Tuning an antibody against a molybdopterin oxidoreductase subunit

The target is the 4Fe-4S cluster-binding subunit of a bacterial molybdopterin oxidoreductase: MKKELICISCPLGCHLTVDADNKTVTGNTCKRGEVYGLNEVINPVRVITSTVKIEGARLPVLPVKTNGAIPKSLNFEAIKVINDVICKAPIKVGDIIIKDILGTGVDVVASRSLN

The starting antibody Fv, numbered sequentially along each chain, is: VH: QVQLQQSGPELVRPGASVKISCKASGYTFTGQAINWVKQRPGQGLEWIGWIYRAGGVTKYNEKFKGKATLTVDKSSSTAFMQLSSLTSEDSAVYFCATRDSDGLDYWGQGTTVTVSS VL: DIVMTQAAFSNPVTLGTSASISCRSSKSLLEGDLDKFLYWYLQRPGQSPQLLIYRVSNRASGVPDRFSGSGSGTDFALRISRVEAEDVGVYYCGQDLEQTYTFGTGTKLELK

Predicted starting complex, target first:
Amino acid sequence: MKKELICISCPLGCHLTVDADNKTVTGNTCKRGEVYGLNEVINPVRVITSTVKIEGARLPVLPVKTNGAIPKSLNFEAIKVINDVICKAPIKVGDIIIKDILGTGVDVVASRSLN
Amino acid sequence: QVQLQQSGPELVRPGASVKISCKASGYTFTGQAINWVKQRPGQGLEWIGWIYRAGGVTKYNEKFKGKATLTVDKSSSTAFMQLSSLTSEDSAVYFCATRDSDGLDYWGQGTTVTVSS
Amino acid sequence: DIVMTQAAFSNPVTLGTSASISCRSSKSLLEGDLDKFLYWYLQRPGQSPQLLIYRVSNRASGVPDRFSGSGSGTDFALRISRVEAEDVGVYYCGQDLEQTYTFGTGTKLELK
């Protein structure tokens, strides 16, 4: 299977072709583009943004994000947990809402403060 | 403080099932997973799996797939583990444990399951 | 799975002296340039396990400063200075890399 993507590892923005079956990358001009291309196709990671429920605040939900990238394959399960969490006001931006989500070593933190 | 209170000892027959509980209190959030750990007499700790009370998402040690089933009741803040098709190898103390900050920093008192022929 | 290896017994120690307990993992626990996935637990006789050290070297709340952790990659150690009678028990290392937990086989601390 081959996929096309734009390398973001340097200002050149190389147009990469990644062959996931053979684990090869073409179109890169440096080794960083090769690593980026393989990781993006074979082991993609994403920062997740979502909301948790909140009690005792002006609004019923609190925006949150992961404070690092987690495997994309965990996105659905992570959101399922996040959206069913209940926290209590007050919350400050950066507060840890979920520690070590799904055992990834990454925390879910508040994206804004909410009283 | 977080407290994990487990159900009492169980004496069961081979081939039967048992369901033990772990009630959590003192949390500020519901976003933590409950882990289950087995310890046979005179032996070490063996991780069974975890379950999030939020969303009910689970992860199992492959060794325990088909043996253990993890569930939650969010209204009572209680996690459950059902052990099926019991054999003498299932006789052990079973702990629930959770992570509030880092590592498994809170542990239940343990539930002894004895499978007698 | 990642296998965590410990000796079954420490060298016996005298009260007030130091002890060291080793743990080796079958796979590096280093992710990027950070060691985040190694923990130490103590189980005293008849009790539940207690977290002592998280992320290799950080003491858990309420743990005396005579406990210290060190190591990186695959080789880790727990040091106990000024051993007290309450330190008797079984020490387990544990890891949670790759969303699963495994524990070491346990090292029993013995007094002379």

All structures and outcomes here are computed rather than measured, so read every effect on binding as a prediction.

The first variant is heavy-chain F29->L + A54->I. In the starting design, which serves as the baseline, F29 rests against target C87, and A54 against target V81, D84 and V85. Once these replacements are made, the antibody is predicted to grip the target far more loosely. The model finds no reliable way to dock it, leaving no new contacts to read. Branched isoleucine may crowd a spot that suits alanine, but this pair alone cannot show which replacement is responsible.

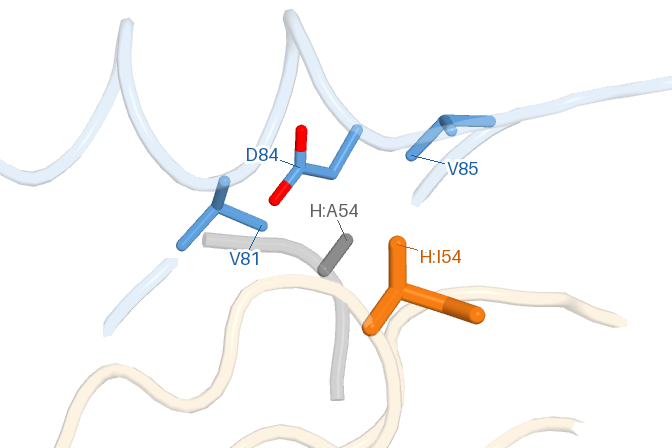
Heavy-chain A54->I is shown with target V81, D84 and V85, with the old side chain gray, the new one orange and the target residues blue. Here and below, any dashes link polar atoms that lie close in one sampled model; the discussion ignores those that don't recur across predictions.

Next comes heavy-chain R99->Q + S101->V, in CDR-H3. R99 lies against target D100 and forms a salt bridge with it, while S101 only grazes target K99. The model says this pair greatly weakens the interface, and it gives no trustworthy bound structure. Neutral glutamine cannot preserve the salt bridge, which is a plausible cause, although valine may contribute. The baseline stays.

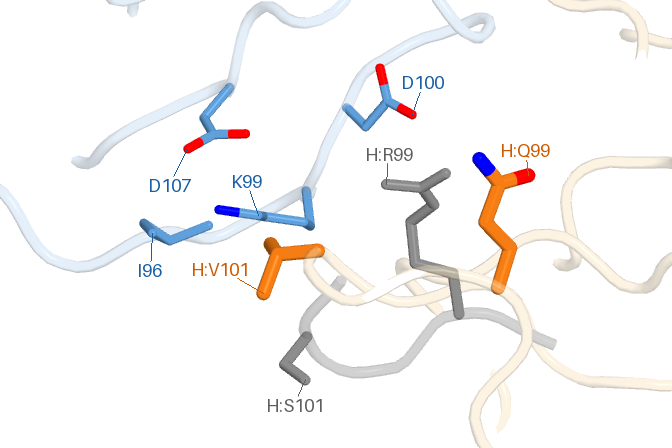
Heavy-chain R99->Q + S101->V is overlaid on the earlier design's pose, near target K99 and D100.

Heavy-chain G31->S adds a small side chain in CDR-H1, where glycine just brushes target V85 and I98. Note that predicted affinity stays about as it is. Serine now packs against V85, but elsewhere light-chain Q99 loses its hydrogen bond to the backbone of target L102. The gain and loss may cancel, and the baseline keeps its glycine.

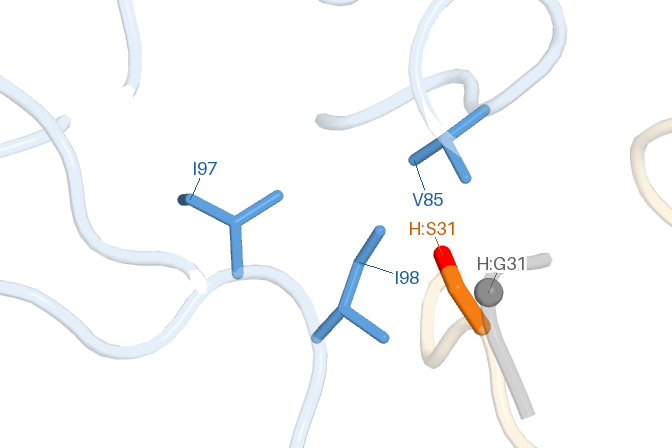
Heavy-chain G31->S is shown with target V85, I97 and I98.

One position earlier, heavy-chain T30->N replaces a threonine that hydrogen-bonds to the backbone of target I86. Swap in asparagine and the antibody ends up a stronger binder in the model. N30 keeps the bond to I86, adds a bond to the backbone of target D84 and lies against target V85. Its amide reaches farther than threonine's hydroxyl and can both donate and accept hydrogen bonds, which probably suits this stretch of backbone. This variant becomes the baseline.

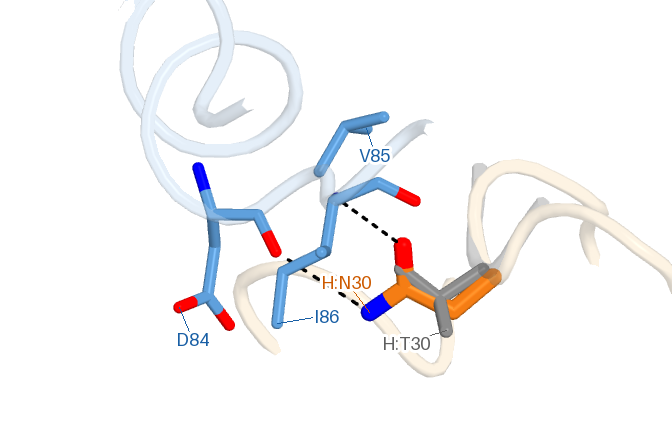
Heavy-chain T30->N is shown with target D84, V85 and I86.

The next variant is heavy-chain G55->R + light-chain L97->R. G55, in CDR-H2, hydrogen-bonds through its backbone to target D84, while L97, in CDR-L3, has no consistent contact with the target. Predicted binding after these replacements is far weaker, and no convincing complex emerges. Glycine permits close approaches and backbone shapes that arginine may not, though the light-chain replacement could also do harm. Neither is kept.

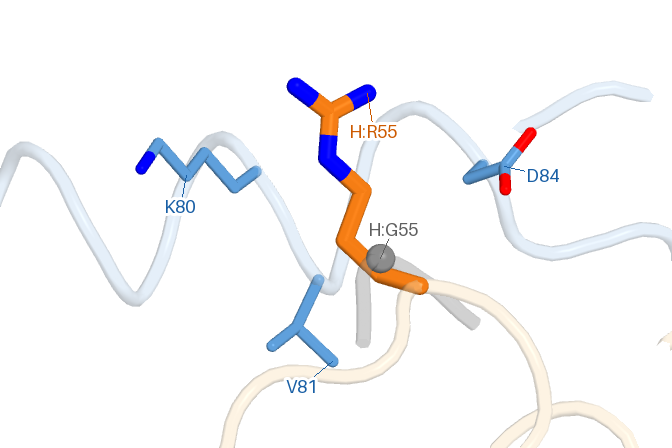
Heavy-chain G55->R is shown with target K80, V81 and D84.

Heavy-chain N30->T + light-chain D96->N pairs a reversion with the removal of a charge. N30 engages target D84, V85 and I86, while D96, in CDR-L3, sits near the similarly negative target D100. Once both replacements are made, the antibody is expected to hold the target about as tightly as the baseline does. T30 retains only the bond to I86, and N96 hydrogen-bonds to D100. Heavy-chain A54 also gains contact with target V81, and light-chain F37 with target G105. Since threonine was the poorer choice earlier, relief of charge repulsion may be making up the difference. The baseline keeps N30 and D96.

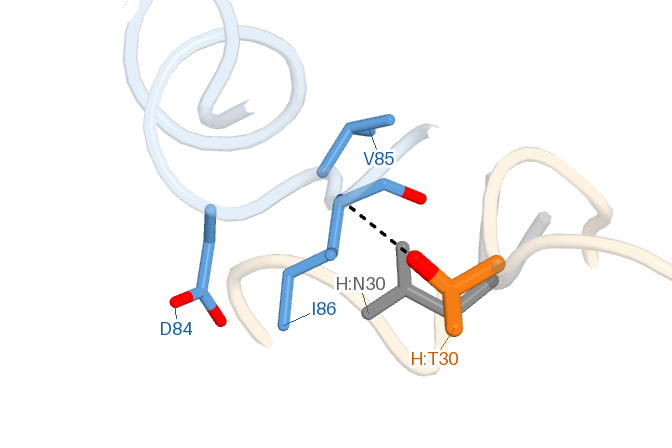
Heavy-chain N30->T is shown with target D84, V85 and I86.

Heavy-chain S101->N changes the CDR-H3 serine that skims target K99. The model says this leaves the interface about as strong as before. Asparagine makes the same glancing contact, suggesting that neither polar side chain contributes much here. Serine stays.

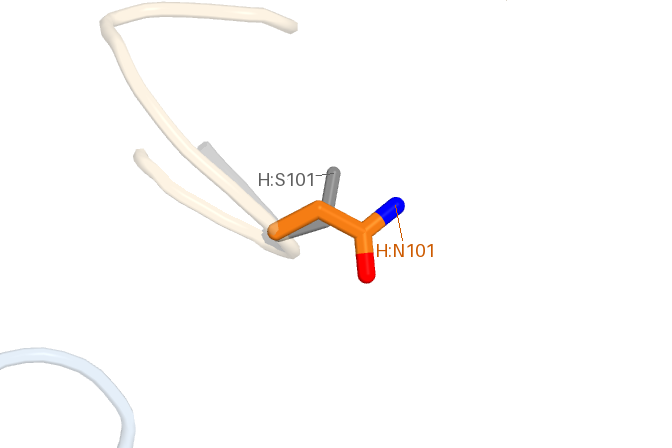
Heavy-chain S101->N is shown with no target residue close enough to draw.

Heavy-chain Y52->S alters a CDR-H2 tyrosine that packs against target V81 and L102 and hydrogen-bonds to the L102 backbone. Note that predicted affinity falls sharply. The variant cannot be placed on the target with confidence and is dropped. Serine has a hydroxyl too, but it is probably too short to reach that backbone, and it has no ring to cover the hydrophobic side chains.

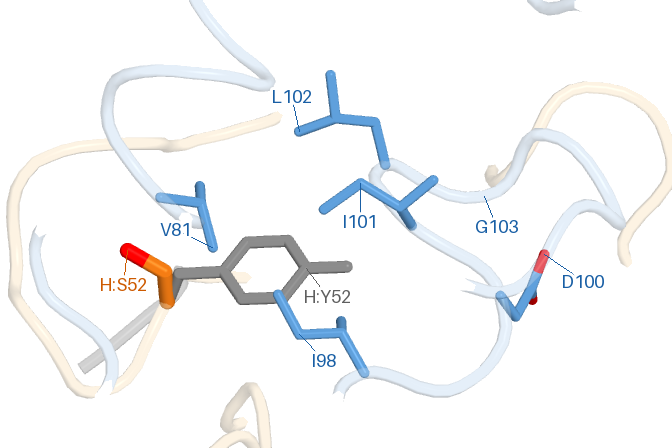
Heavy-chain Y52->S is overlaid on the earlier design's pose, with target residues including V81, I101 and L102.

Heavy-chain Y52->E + G55->A changes the same tyrosine, along with the glycine whose backbone bonds to target D84. Computed binding after this pair is much weaker, with no dependable docked structure, so the baseline stands. Losing the ring could be enough, as the serine variant suggests, and a negative charge is likely unwelcome beside target V81 and L102. The effect of alanine cannot be separated out.

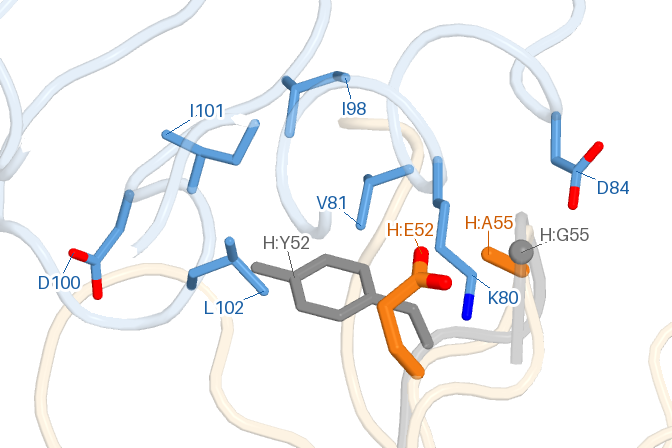
Heavy-chain Y52->E + G55->A is shown with target residues including V81, D84 and L102.

Now consider heavy-chain F29->S + light-chain F37->Y. In the current baseline, F29 of CDR-H1 touches target C87, I91 and I97, while F37 of CDR-L1 makes no lasting contact. Swap in both and the antibody ends up a stronger predicted binder. S29 touches only C87, and Y37 still has no regular partner on the target, so the contacts do not explain the gain. Perhaps a smaller residue lets CDR-H1 settle more comfortably, but this pair alone cannot assign credit. Both replacements enter the baseline.

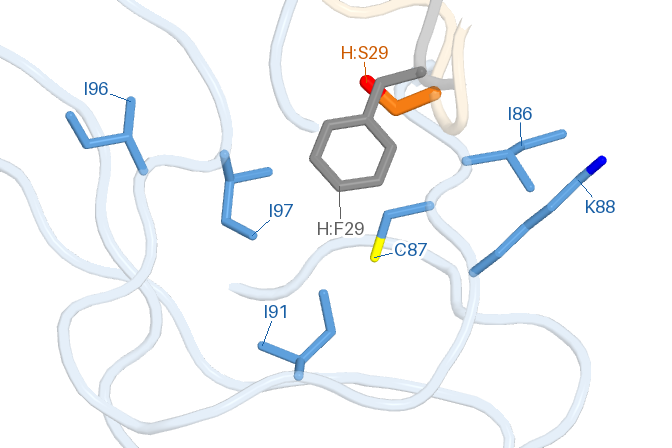
Heavy-chain F29->S is shown with target residues including C87, I91 and I97.

Heavy-chain G31->S is tried again on this baseline, where glycine still only brushes target V85 and I98. Once the replacement is made, the antibody is predicted to grip more tightly. S31 now packs against both residues and hydrogen-bonds to the backbone of target I97, and light-chain Q99 keeps its bond to target L102. The same replacement was neutral before, so the changes at neighboring heavy-chain positions 29 and 30 may have positioned the serine better. It is carried forward.

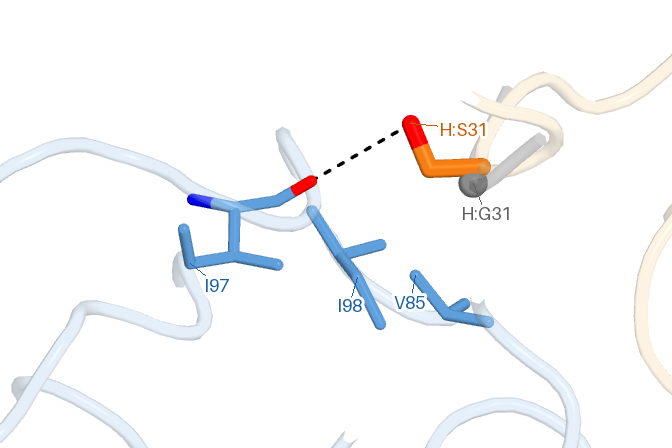
Heavy-chain G31->S is shown beside target V85, I97 and I98.

Heavy-chain A54->I, this time alone, replaces the CDR-H2 alanine that sits against target D84 and V85. The model says this severely weakens the interface and offers no reliable binding arrangement. There seems to be room for a methyl group but not for isoleucine, which could also account for the first variant's result. Alanine stays.

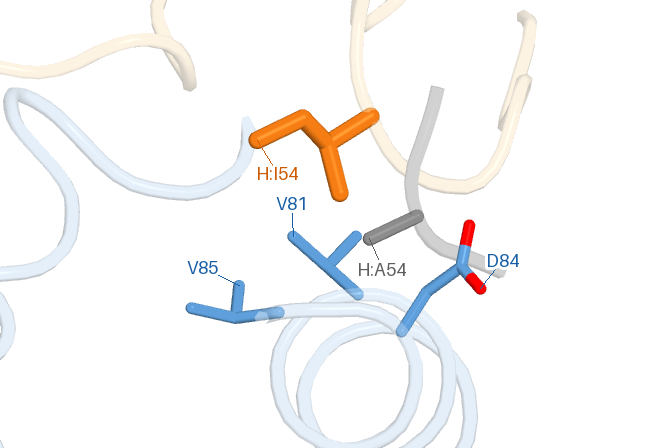
Heavy-chain A54->I is shown beside target V81, D84 and V85.

Light-chain Q99->N shortens a CDR-L3 side chain by one carbon. Q99 lies against target L74 and G103, hydrogen-bonds to the backbone of target L102, and shares a backbone-to-backbone hydrogen bond with G103. Note that computed affinity drops steeply. N99 keeps only the packing against G103, and the salt bridge between heavy-chain D102 and target K99 also disappears. The amide apparently needs glutamine's reach, so Q99 is retained.

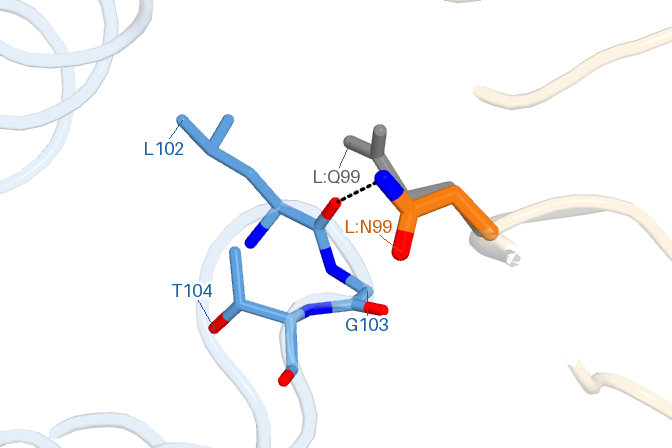
Light-chain Q99->N is shown with target L102, G103 and T104, with the old binder overlaid on the new pose.

Light-chain Y37->F removes the hydroxyl from a tyrosine that has no consistent target contact. Swap phenylalanine back in and the antibody is expected to bind much like the baseline. F37 only grazes target T104 and G105. The hydroxyl seems dispensable, which points to heavy-chain F29->S as the likely source of the earlier paired gain. The baseline keeps Y37.

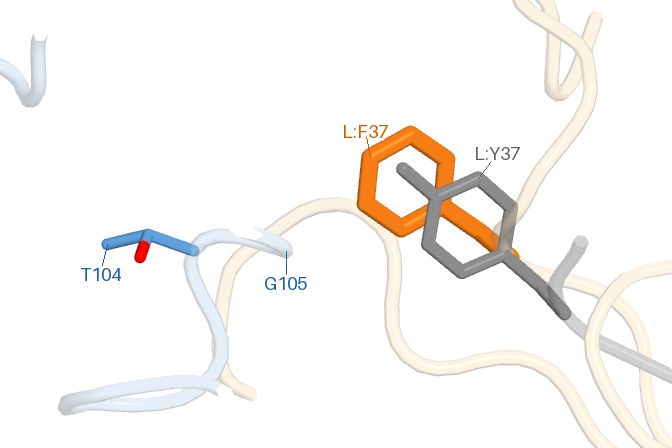
Light-chain Y37->F is shown with target T104 and G105.

The best design overall carries heavy-chain F29->S + T30->N + G31->S and light-chain F37->Y. Its complex is modeled with confidence, and it is predicted to bind far better than the starting antibody.

Its sequence is: VH: QVQLQQSGPELVRPGASVKISCKASGYTSNSQAINWVKQRPGQGLEWIGWIYRAGGVTKYNEKFKGKATLTVDKSSSTAFMQLSSLTSEDSAVYFCATRDSDGLDYWGQGTTVTVSS VL: DIVMTQAAFSNPVTLGTSASISCRSSKSLLEGDLDKYLYWYLQRPGQSPQLLIYRVSNRASGVPDRFSGSGSGTDFALRISRVEAEDVGVYYCGQDLEQTYTFGTGTKLELK

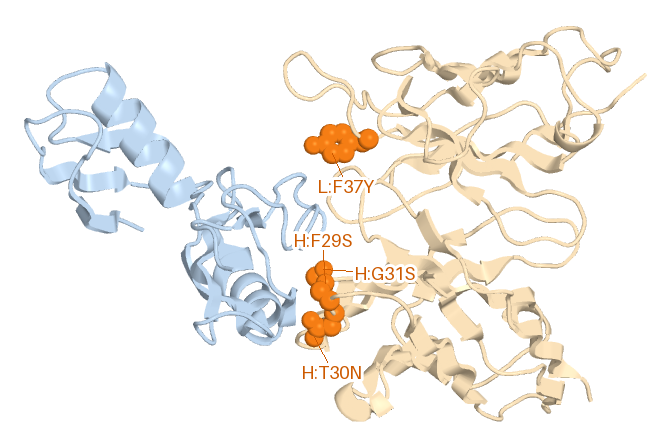
The whole final complex is shown with the target pale blue, the binder pale orange and the side chains that differ from the start as orange spheres.

Against this target, the predictions favor compact polar side chains in CDR-H1. Heavy-chain S29 sits against target C87, while heavy-chain N30 and S31 hydrogen-bond to the target backbone at D84, I86 and I97, with S31 helping only once the other replacements are present. In CDR-H2 they favor tyrosine at heavy-chain position 52, covering target V81 and L102, and a small alanine at 54. Glycine at 55 is the cautious choice, although it was never replaced alone. Heavy-chain W50 on target L102 and heavy-chain V57 on the target helix at E77, K80 and V81 add packing but were not varied.

Around this core, the modeled interface pairs heavy-chain K74, R99 and D102 with the opposite charges of target D84, D100 and K99, respectively, and uses the full length of light-chain Q99 to reach target L74 and the L102 backbone. Neutralizing light-chain D96 may help, but it was not tested alone. The predictions argue against a bulky residue at heavy-chain 54, removing the ring of heavy-chain Y52, shortening light-chain Q99 and, less certainly, giving up the charge of heavy-chain R99.